# Mutating a nanobody against a bacterial DUF2442 protein

The target is a bacterial DUF2442 domain-containing protein.

Target sequence: MFLHVTEVRYLEGYRLEVSFNDGSIKELDLVNELHGEVFKPLKNIETFKQATVNEETNTIEWPNGADFAPEFLHEIGRDIRQPI

Starting nanobody, numbered sequentially rather than by an antibody scheme: EVQLVESGGGLVQPGRSLTLSCAASGFIFRYYNMGWYRQAPGKQRELVAAIFFSSTKYADSVKGRFTISRDNAKNSIYLQMNSLRPEDTALYYCAAKDGRSRSAPYYWGQGTQVTVSS

Modelled complex:
């Protein structure tokens, strides 16, 4: 399956709730993933909070042009247990 | 700096096996999408096999004969090539890209020659 991110929601710190086209919803803690030239600028929390879904690429992107591959997020994410 | 060093190529008879190795350095290995590509004389470079975390992908022409694997402790990937055929003759390249981003550039090794002939 070619993975798509369908929704993103900011939680707290460097944590996001991410929904995928396979029906899964995952919590991502990205604090340890924000390294290297492309991702290091996202350590600025106000920039990090600006995460959105790019509907053309089906990824999470930021205003500086950084994006995370859905397959990477899916691999490291933690499944969210439904409250009901 | 990124370095990819292939080894294990050689001349073998049809039906025999070879194992290729690629040692990587200069990046955080577990984040990288790793793969084997090949280029035969007069042909375009083509994907043979790729591995990202536990997910693998193979060219149709090698399914059931070739197996890609990775060893994160040794920063290495391997290609086990069984039931080799003359059409598998090619220069085999290790390739790597940062798997966190689909737009990241590929890095390439120098290649290792595999020749399958009687």
């Amino acid at each position: 399956m070619f993975l798509h991110v369908t929704e993103v929601r900011y939680l707290e710190g460097y944590r996001l709730e991410v929904s995928f086209n396979d029906g899964s919803i995952k919590e991502l803690d990205l604090v340890n993933e924000l390294h290297g030239e492309v991702f290091k600028p996202l350590k600025n929390i106000e920039t990090f909070k600006q995460a959105t879904v790019n509907e053309e690429t089906n990824t999470i992107e930021w205003p500086n042009g950084a994006d995370f591959a859905p397959e990477f997020l899916h691999e490291i994410g933690r499944d969210i247990r439904q409250p009901i | 700096e990124v370095q990819l060093v292939e080894s294990g190529g050689g001349l073998v008879q049809p039906g025999r096996s070879l194992t290729l190795s690629c040692a990587a350095s200069g990046f955080i290995f577990r984040y990288y999408n790793m793969g084997w590509y090949r280029q035969a004389p007069g042909k375009q470079r083509e994907l043979v096999a790729a591995i990202f975390f536990s997910s693998t992908k193979y060219a149709d022409s090698v399914k059931g004969r070739f197996t890609i694997s990775r060893d994160n402790a040794k920063n290495s990937i391997y290609l086990q090539m069984n039931s080799l055929r003359p059409e598998d003759t090619a220069l085999y390249y290790c390739a790597a890209k940062d798997g966190r981003s689909r737009s990241a550039p590929y890095y390439w090794g120098q290649g290792t020659q595999v020749t399958v002939s009687s």

All structures and binding effects here are computed predictions; nothing is measured experimentally.

## Step 1: Ser55Gly

Ser55, in the nanobody's CDR2 loop, only grazes target Glu75. Does Ser55Gly damage binding?

It does; predicted binding suffers badly, and no reliable complex emerges. So slight a contact hardly explains this, though glycine may make the loop too flexible. The starting nanobody remains the parent sequence.

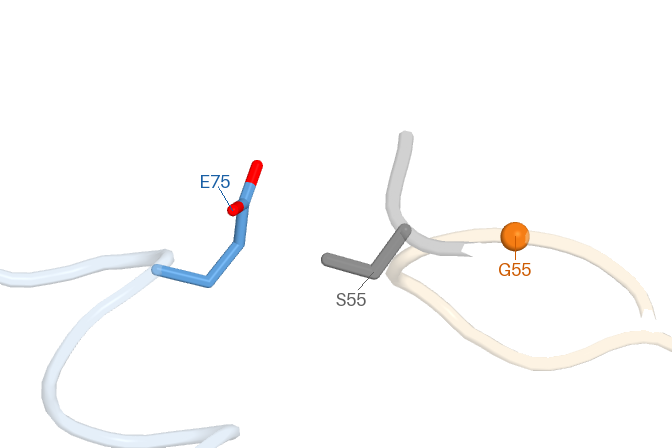
Ser55Gly beside target Glu75, with the old side chain in gray, the new residue in orange and the target in blue. In every panel, a dashed line is a polar contact in that particular model; only those that persist from model to model count as bonds in the text.

## Step 2: Arg102Phe

Arg102 in CDR3 lies against target Phe2 and Ala69 through Glu71, forming a salt bridge with Glu71 and a hydrogen bond to the Leu3 backbone. Does Arg102Phe affect binding at all?

Yes, it weakens predicted binding and is dropped. The nanobody's placement becomes uncertain, plausibly because phenylalanine can supply neither polar interaction.

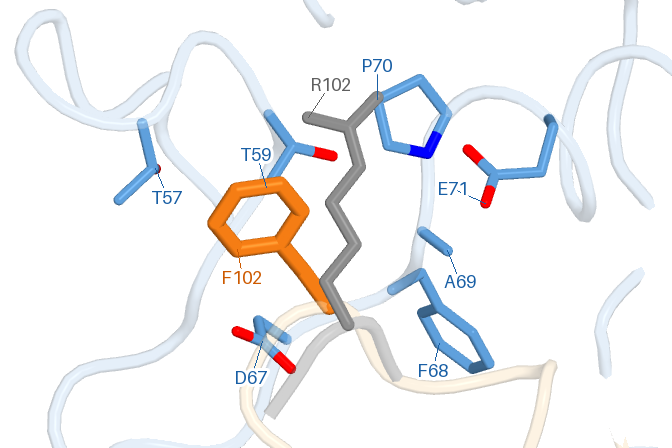
Arg102Phe with target Ala69, Pro70, Glu71 and their neighbors.

## Step 3: Gly99Val + Arg100Lys

In CDR3, Gly99 brushes target Ala69 and Phe72. Its neighbor Arg100 rests on target Phe39, Phe68 and Phe72 and hydrogen-bonds to the backbone at Glu33, His35 and, through its own backbone, Ala69. Does Gly99Val + Arg100Lys outperform the parent sequence?

No, it is predicted to underperform severely, with no convincing bound arrangement. Lysine keeps the charge but lacks arginine's flat, multiply bonding tip, while valine may crowd the loop. Either could be responsible.

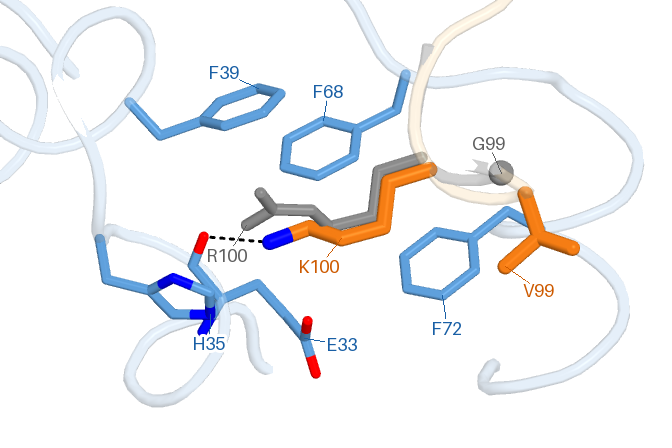
Gly99Val + Arg100Lys with target Glu33, His35, Phe39, Phe68 and Phe72.

## Step 4: Tyr31Phe + Ser101Arg

Tyr31 in CDR1 touches target Glu33, His35 and Phe72, hydrogen-bonding to Glu33. Ser101 in CDR3 hydrogen-bonds to target Asp67. Does Tyr31Phe + Ser101Arg gain or lose affinity?

It gains predicted affinity and becomes the parent sequence. Phe31 keeps only the packing against target Glu33 and His35. Arg101 forms a salt bridge with target Asp67, bonds to the Gly65 backbone and lies along Val38 and Phe39. Elsewhere, nanobody Arg30 gains a bond to the target's Asn32 backbone, and Arg102 trades target Phe2 and Leu3 for Thr57. Arginine's reach and charge may help, but neither mutation is tested alone.

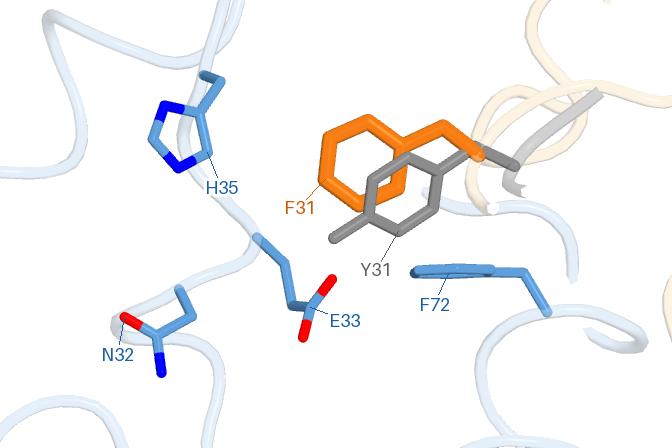
Tyr31Phe with target Asn32, Glu33, His35 and Phe72.

## Step 5: Ile28Thr + Phe53Arg + Gly99Lys

Ile28 in CDR1 leans on target His35, Phe53 in CDR2 covers target helix residues Phe72, Glu75 and Ile76, and nanobody Gly99 makes little contact. Is Ile28Thr + Phe53Arg + Gly99Lys better, worse or the same for binding?

Much worse, by prediction, and the complex is poorly defined. Losing two hydrophobic side chains may hurt, as may lysine's bulk.

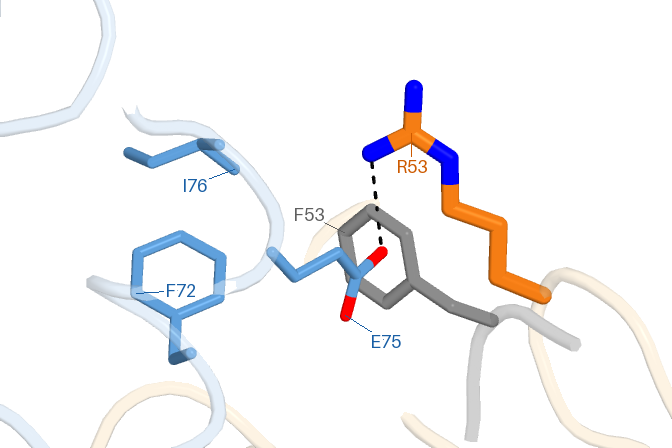
Phe53Arg with target Phe72, Glu75 and Ile76.

## Step 6: Arg30Leu + Phe53Leu + Gly99Phe

Arg30 in CDR1 pairs with target Glu33 and bonds to the Asn32 backbone. Nanobody Phe53 covers the target helix, which Gly99 skims. Does Arg30Leu + Phe53Leu + Gly99Phe harm binding?

It does; computed binding falls sharply, leaving no dependable placement. Removing the salt bridge and replacing glycine with a ring are both plausible causes.

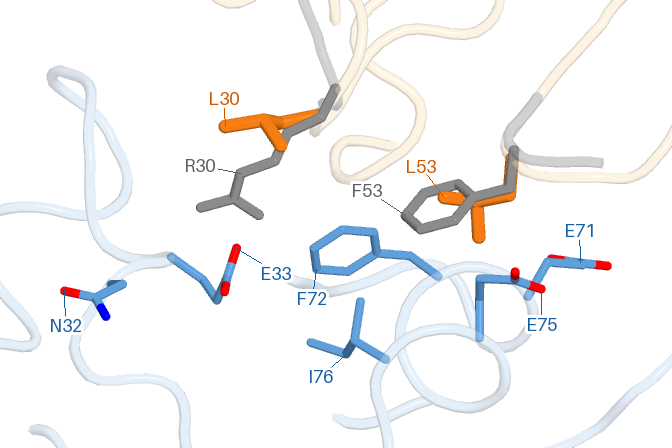
Arg30Leu + Phe53Leu, laid onto the earlier design's pose, with target Asn32, Glu33, Phe72 and Glu75.

## Step 7: Phe52Tyr + Arg101His

Phe52 in CDR2 touches target Phe72, while nanobody Arg101 engages target Val38, Phe39, Gly65 and Asp67. Does Phe52Tyr + Arg101His do anything to binding?

Yes, it greatly weakens predicted binding, and the new contacts cannot be trusted. Histidine, shorter and mostly uncharged, probably cannot maintain the salt bridge; tyrosine's hydroxyl may also interfere.

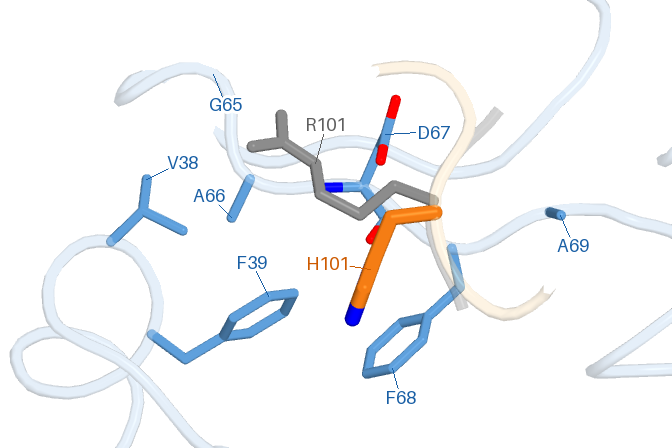
Arg101His with target Val38, Phe39, Gly65 and Asp67.

## Step 8: Arg100Trp + Arg101Leu

Both CDR3 arginines touch target Phe39 and bond to the target backbone, and Arg101 pairs with target Asp67. Does Arg100Trp + Arg101Leu outperform the parent sequence?

No, it falls far short in predicted binding, without a credible complex. Hydrophobic bulk apparently cannot replace the arginines' polar bonds.

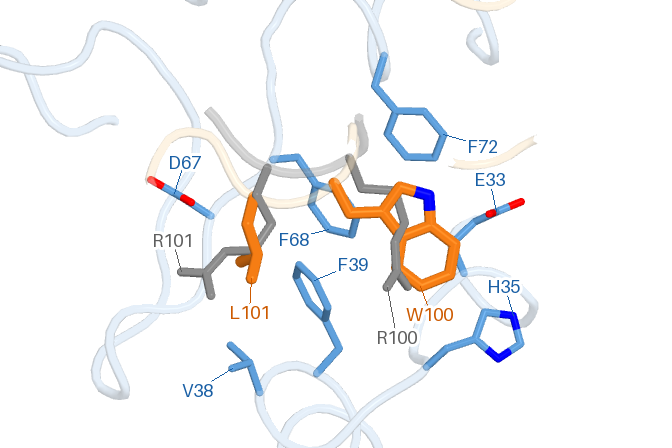
Arg100Trp + Arg101Leu with target Glu33, Phe39, Asp67 and Phe72.

## Step 9: Ile28Tyr

Nanobody Ile28 sits against target His35. Does Ile28Tyr gain or lose affinity?

It loses a great deal of predicted affinity. Tyr28 still meets target His35, but nanobody Arg30 loses its bond to target Asn32. The larger ring may displace CDR1, though these contacts do not explain so large a drop.

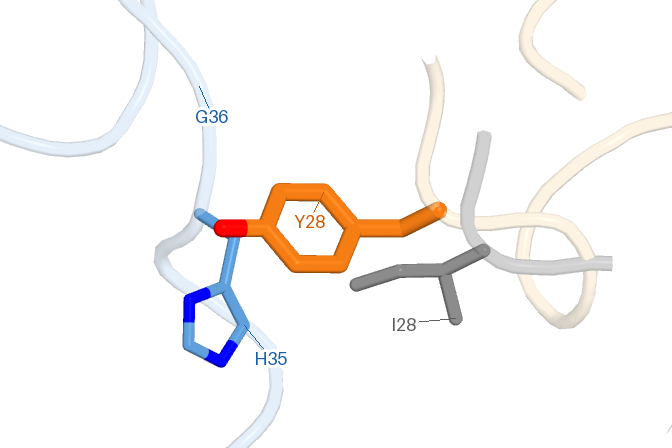
Ile28Tyr with target His35 and Gly36.

## Step 10: Phe52Ser + Lys97Arg

Nanobody Phe52 rests on target Phe72; Lys97 in CDR3 has no lasting target contact. Is Phe52Ser + Lys97Arg better, worse or the same?

Worse, in predicted binding. Ser52 only brushes target Glu75, although the nanobody backbone at 53 and 54 now bonds to that glutamate and Arg102 reaches target Thr59. Lost aromatic packing or an indirect effect of Arg97 may outweigh these gains.

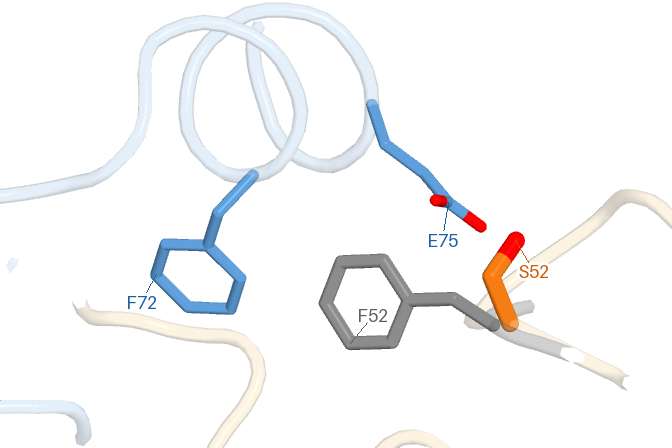
Phe52Ser with target Phe72 and Glu75.

## Step 11: Arg30Tyr + Arg100Thr + Arg101Lys

Nanobody Arg30 and Arg101 pair with target Glu33 and Asp67, respectively, and Arg100 lies against the target's phenylalanine cluster. Does Arg30Tyr + Arg100Thr + Arg101Lys damage binding?

It does; predicted binding suffers heavily, with no clear docking position. Replacing three arginines probably removes too much hydrogen bonding and charge.

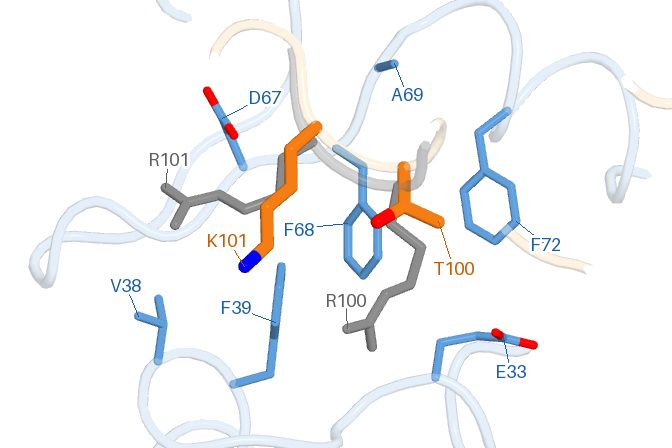
Arg100Thr + Arg101Lys with target Glu33, Phe39, Asp67 and Phe72.

## Step 12: Arg101Ile

Nanobody Arg101 lies along target Val38 and Phe39 and bonds to Gly65 and Asp67. Does Arg101Ile change binding at all?

Yes, it weakens modelled binding. Ile101 retains only target Phe39, and nanobody Arg102 leaves target Thr57. This single mutation suggests that arginine's reach and polar tip add something hydrophobic contact cannot.

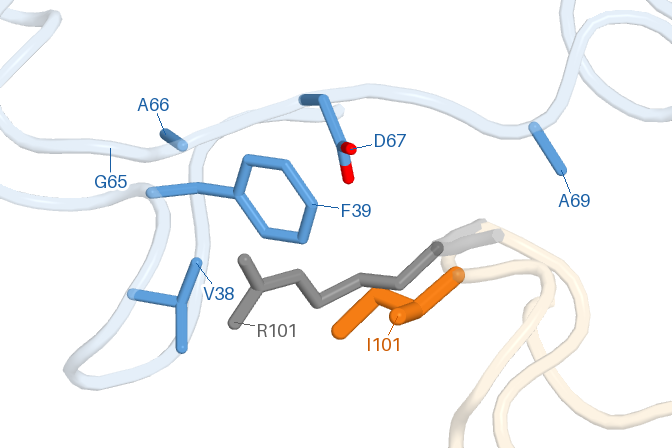
Arg101Ile with target Val38, Phe39, Gly65 and Asp67.

## Step 13: Ile28Asn

Nanobody Ile28 offers a nonpolar surface to target His35. Does Ile28Asn outperform the parent sequence?

No, it is predicted to bind far less well, and its placement is unresolved. Together with the tyrosine and threonine variants, this suggests a preference for a medium-sized, fully nonpolar side chain.

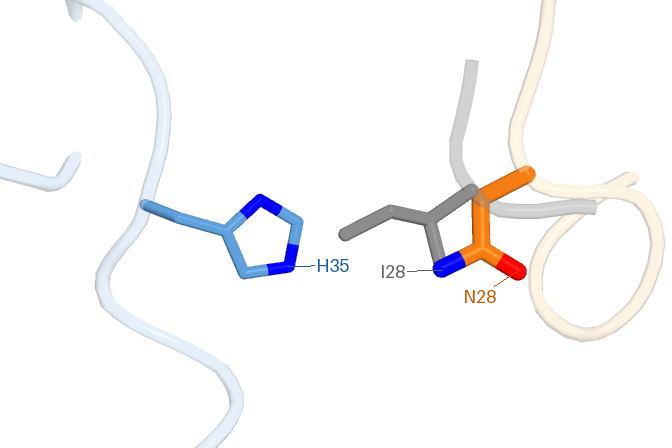
Ile28Asn with target His35.

## Step 14: Phe31Thr

Nanobody Phe31 lies against target Glu33 and His35. Does Phe31Thr gain or lose affinity?

Neither; predicted affinity is roughly conserved, and the parent sequence from step 4 stays. Thr31 touches target Phe72 instead, while nanobody Arg30 loses its bond to target Asn32 and Arg101 its bonds to target Gly65 and Asp67. The contacts do not explain why this costs so little.

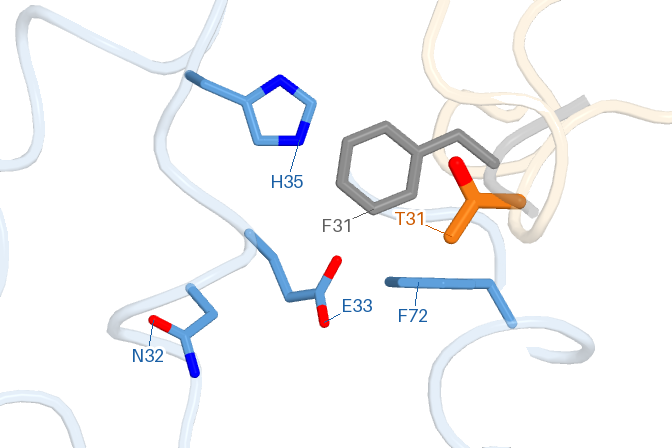
Phe31Thr with target Asn32, Glu33, His35 and Phe72.

## Step 15: Ser55Ile

In the parent sequence, Ser55 makes no persistent contact with the target. Is Ser55Ile better, worse or the same?

Better, in predicted binding, and it becomes the parent sequence. Ile55 settles against target Glu75, probably along the nonpolar part of its side chain. A branched residue may also steady CDR2, consistent with glycine's poor showing.

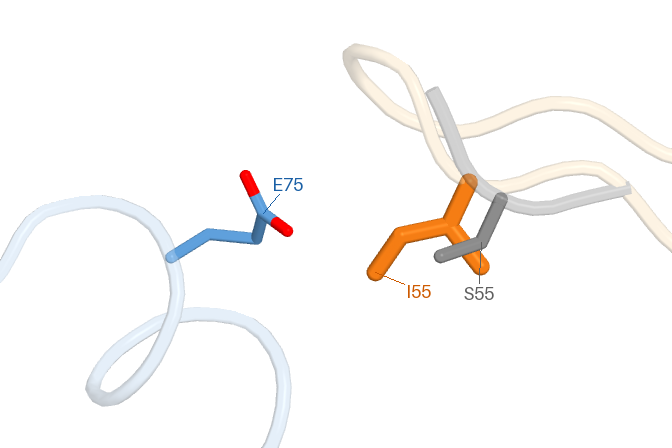
Ser55Ile with target Glu75.

## Step 16: Phe52Tyr + Ile55Thr + Arg101Glu

Nanobody Phe52 touches target Phe72, Ile55 meets target Glu75, and Arg101 pairs with target Asp67. Does Phe52Tyr + Ile55Thr + Arg101Glu impair binding?

It does; predicted binding drops steeply, with no trustworthy complex. Glutamate probably repels target Asp67, though both CDR2 mutations may contribute.

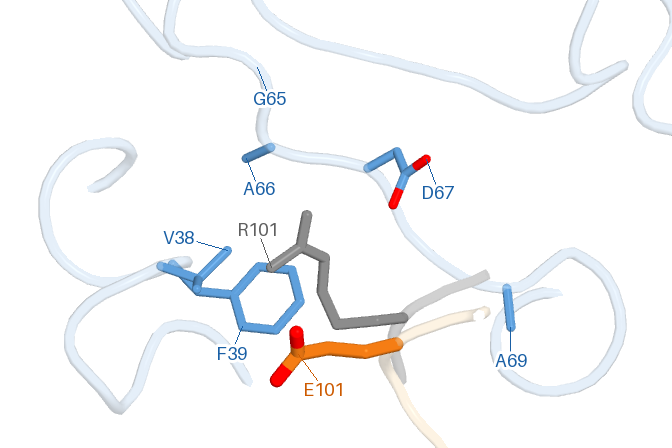
Arg101Glu with target Val38, Phe39, Gly65 and Asp67.

## Step 17: Phe53Leu

Nanobody Phe53 covers target Phe72, Glu75 and Ile76. Does Phe53Leu do anything to binding?

Not really; it is predicted to be about neutral and is not kept. Leu53 loses only target Ile76, and nanobody Ser54 gains a hydrogen bond to target Glu75. The ring seems dispensable, which points toward the other two mutations in step 6.

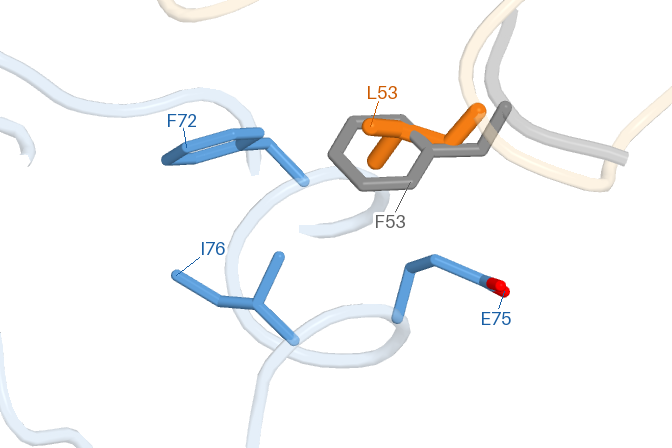
Phe53Leu with target Phe72, Glu75 and Ile76.

## Step 18: Phe52Ser + Phe53Leu + Thr56Ala

Both CDR2 phenylalanines touch target Phe72, with Phe53 also reaching target Glu75 and Ile76. Nanobody Thr56 has no regular target contact. Does Phe52Ser + Phe53Leu + Thr56Ala outperform the parent sequence?

Yes, it is predicted to bind better and becomes the parent sequence. Target Glu75 now takes hydrogen bonds from the nanobody's Ser52 and Ser54 side chains and Leu53 and Ser54 backbone. Nanobody Arg101 loses its packing against target Asp67 but keeps the salt bridge.

Smaller side chains may let CDR2 close around the glutamate. Phe52Ser also appears in the weaker variant of step 10, however, so the gain belongs to the combination.

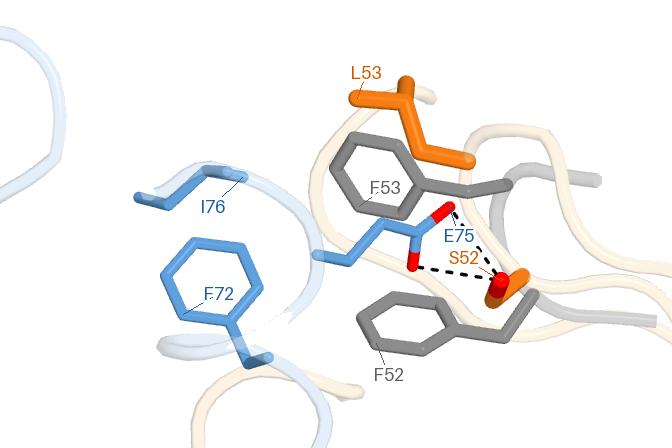
Phe52Ser + Phe53Leu with target Phe72, Glu75 and Ile76.

## Step 19: Phe31Thr + Ile55Thr

Nanobody Phe31 rests on target Glu33 and His35, and Ile55 on target Glu75. Does Phe31Thr + Ile55Thr gain or lose affinity?

It loses substantial predicted affinity. Thr31 shifts to target Phe72, and Thr55 scarcely reaches target Glu75. Bonds to the target backbone at Asn32 and Gly65 disappear, and nanobody Arg102 moves from target Thr57 to Ala69 and Pro70. Because Phe31Thr is neutral in step 14, Ile55Thr is the likelier cause, although the parent sequences differ.

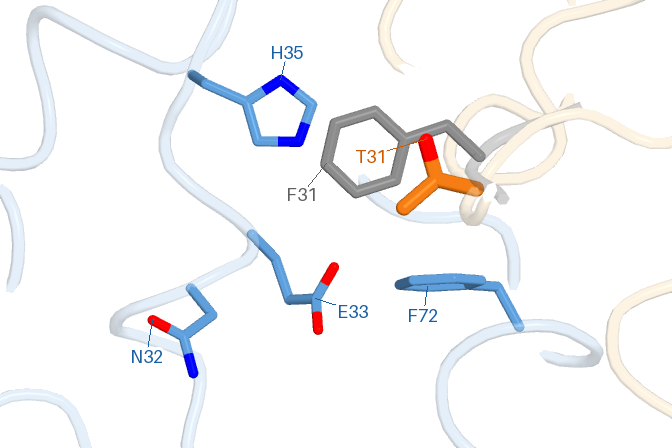
Phe31Thr with target Asn32, Glu33, His35 and Phe72.

## What this target wants from a binder

The best design comes from step 18: EVQLVESGGGLVQPGRSLTLSCAASGFIFRFYNMGWYRQAPGKQRELVAAISLSIAKYADSVKGRFTISRDNAKNSIYLQMNSLRPEDTALYYCAAKDGRRRSAPYYWGQGTQVTVSS

It carries Tyr31Phe + Phe52Ser + Phe53Leu + Ser55Ile + Thr56Ala + Ser101Arg. Its predicted binding is far better than the starting nanobody's, with moderate confidence in the modelled interface.

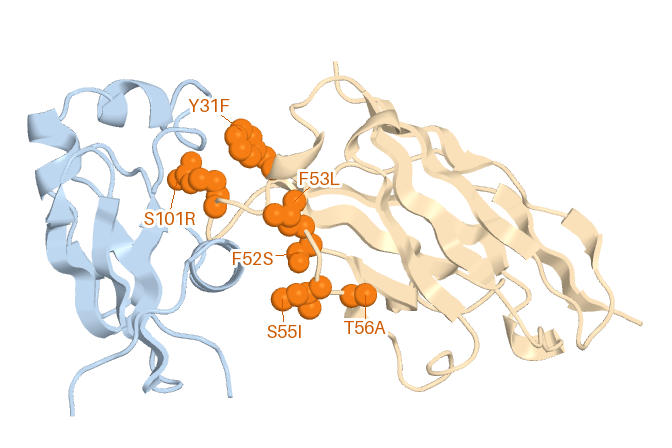
The final complex, with the target pale blue, the nanobody pale orange and side chains that differ from the start as orange spheres.

In CDR3, the predictions favor arginine at 100, combining backbone hydrogen bonds with packing against target Phe39, Phe68 and Phe72, and at 101, reaching target Gly65 and Asp67. At 102, arginine fares better than phenylalanine.

In CDR1, they favor Ile28 against target His35 and Arg30 opposite target Glu33, while position 31 appears more tolerant. In CDR2, they favor small hydrogen-bond donors at 52 and 54 and hydrophobic isoleucine at 55, all gathered around target Glu75, with leucine sufficient at 53.

They argue against glycine at nanobody position 55, polar or bulky residues at 28, and uncharged or acidic ones at 101. Every variant replacing nanobody Arg30, Gly99 or Arg100 also fares much worse, though always alongside other mutations, so their individual importance is less certain.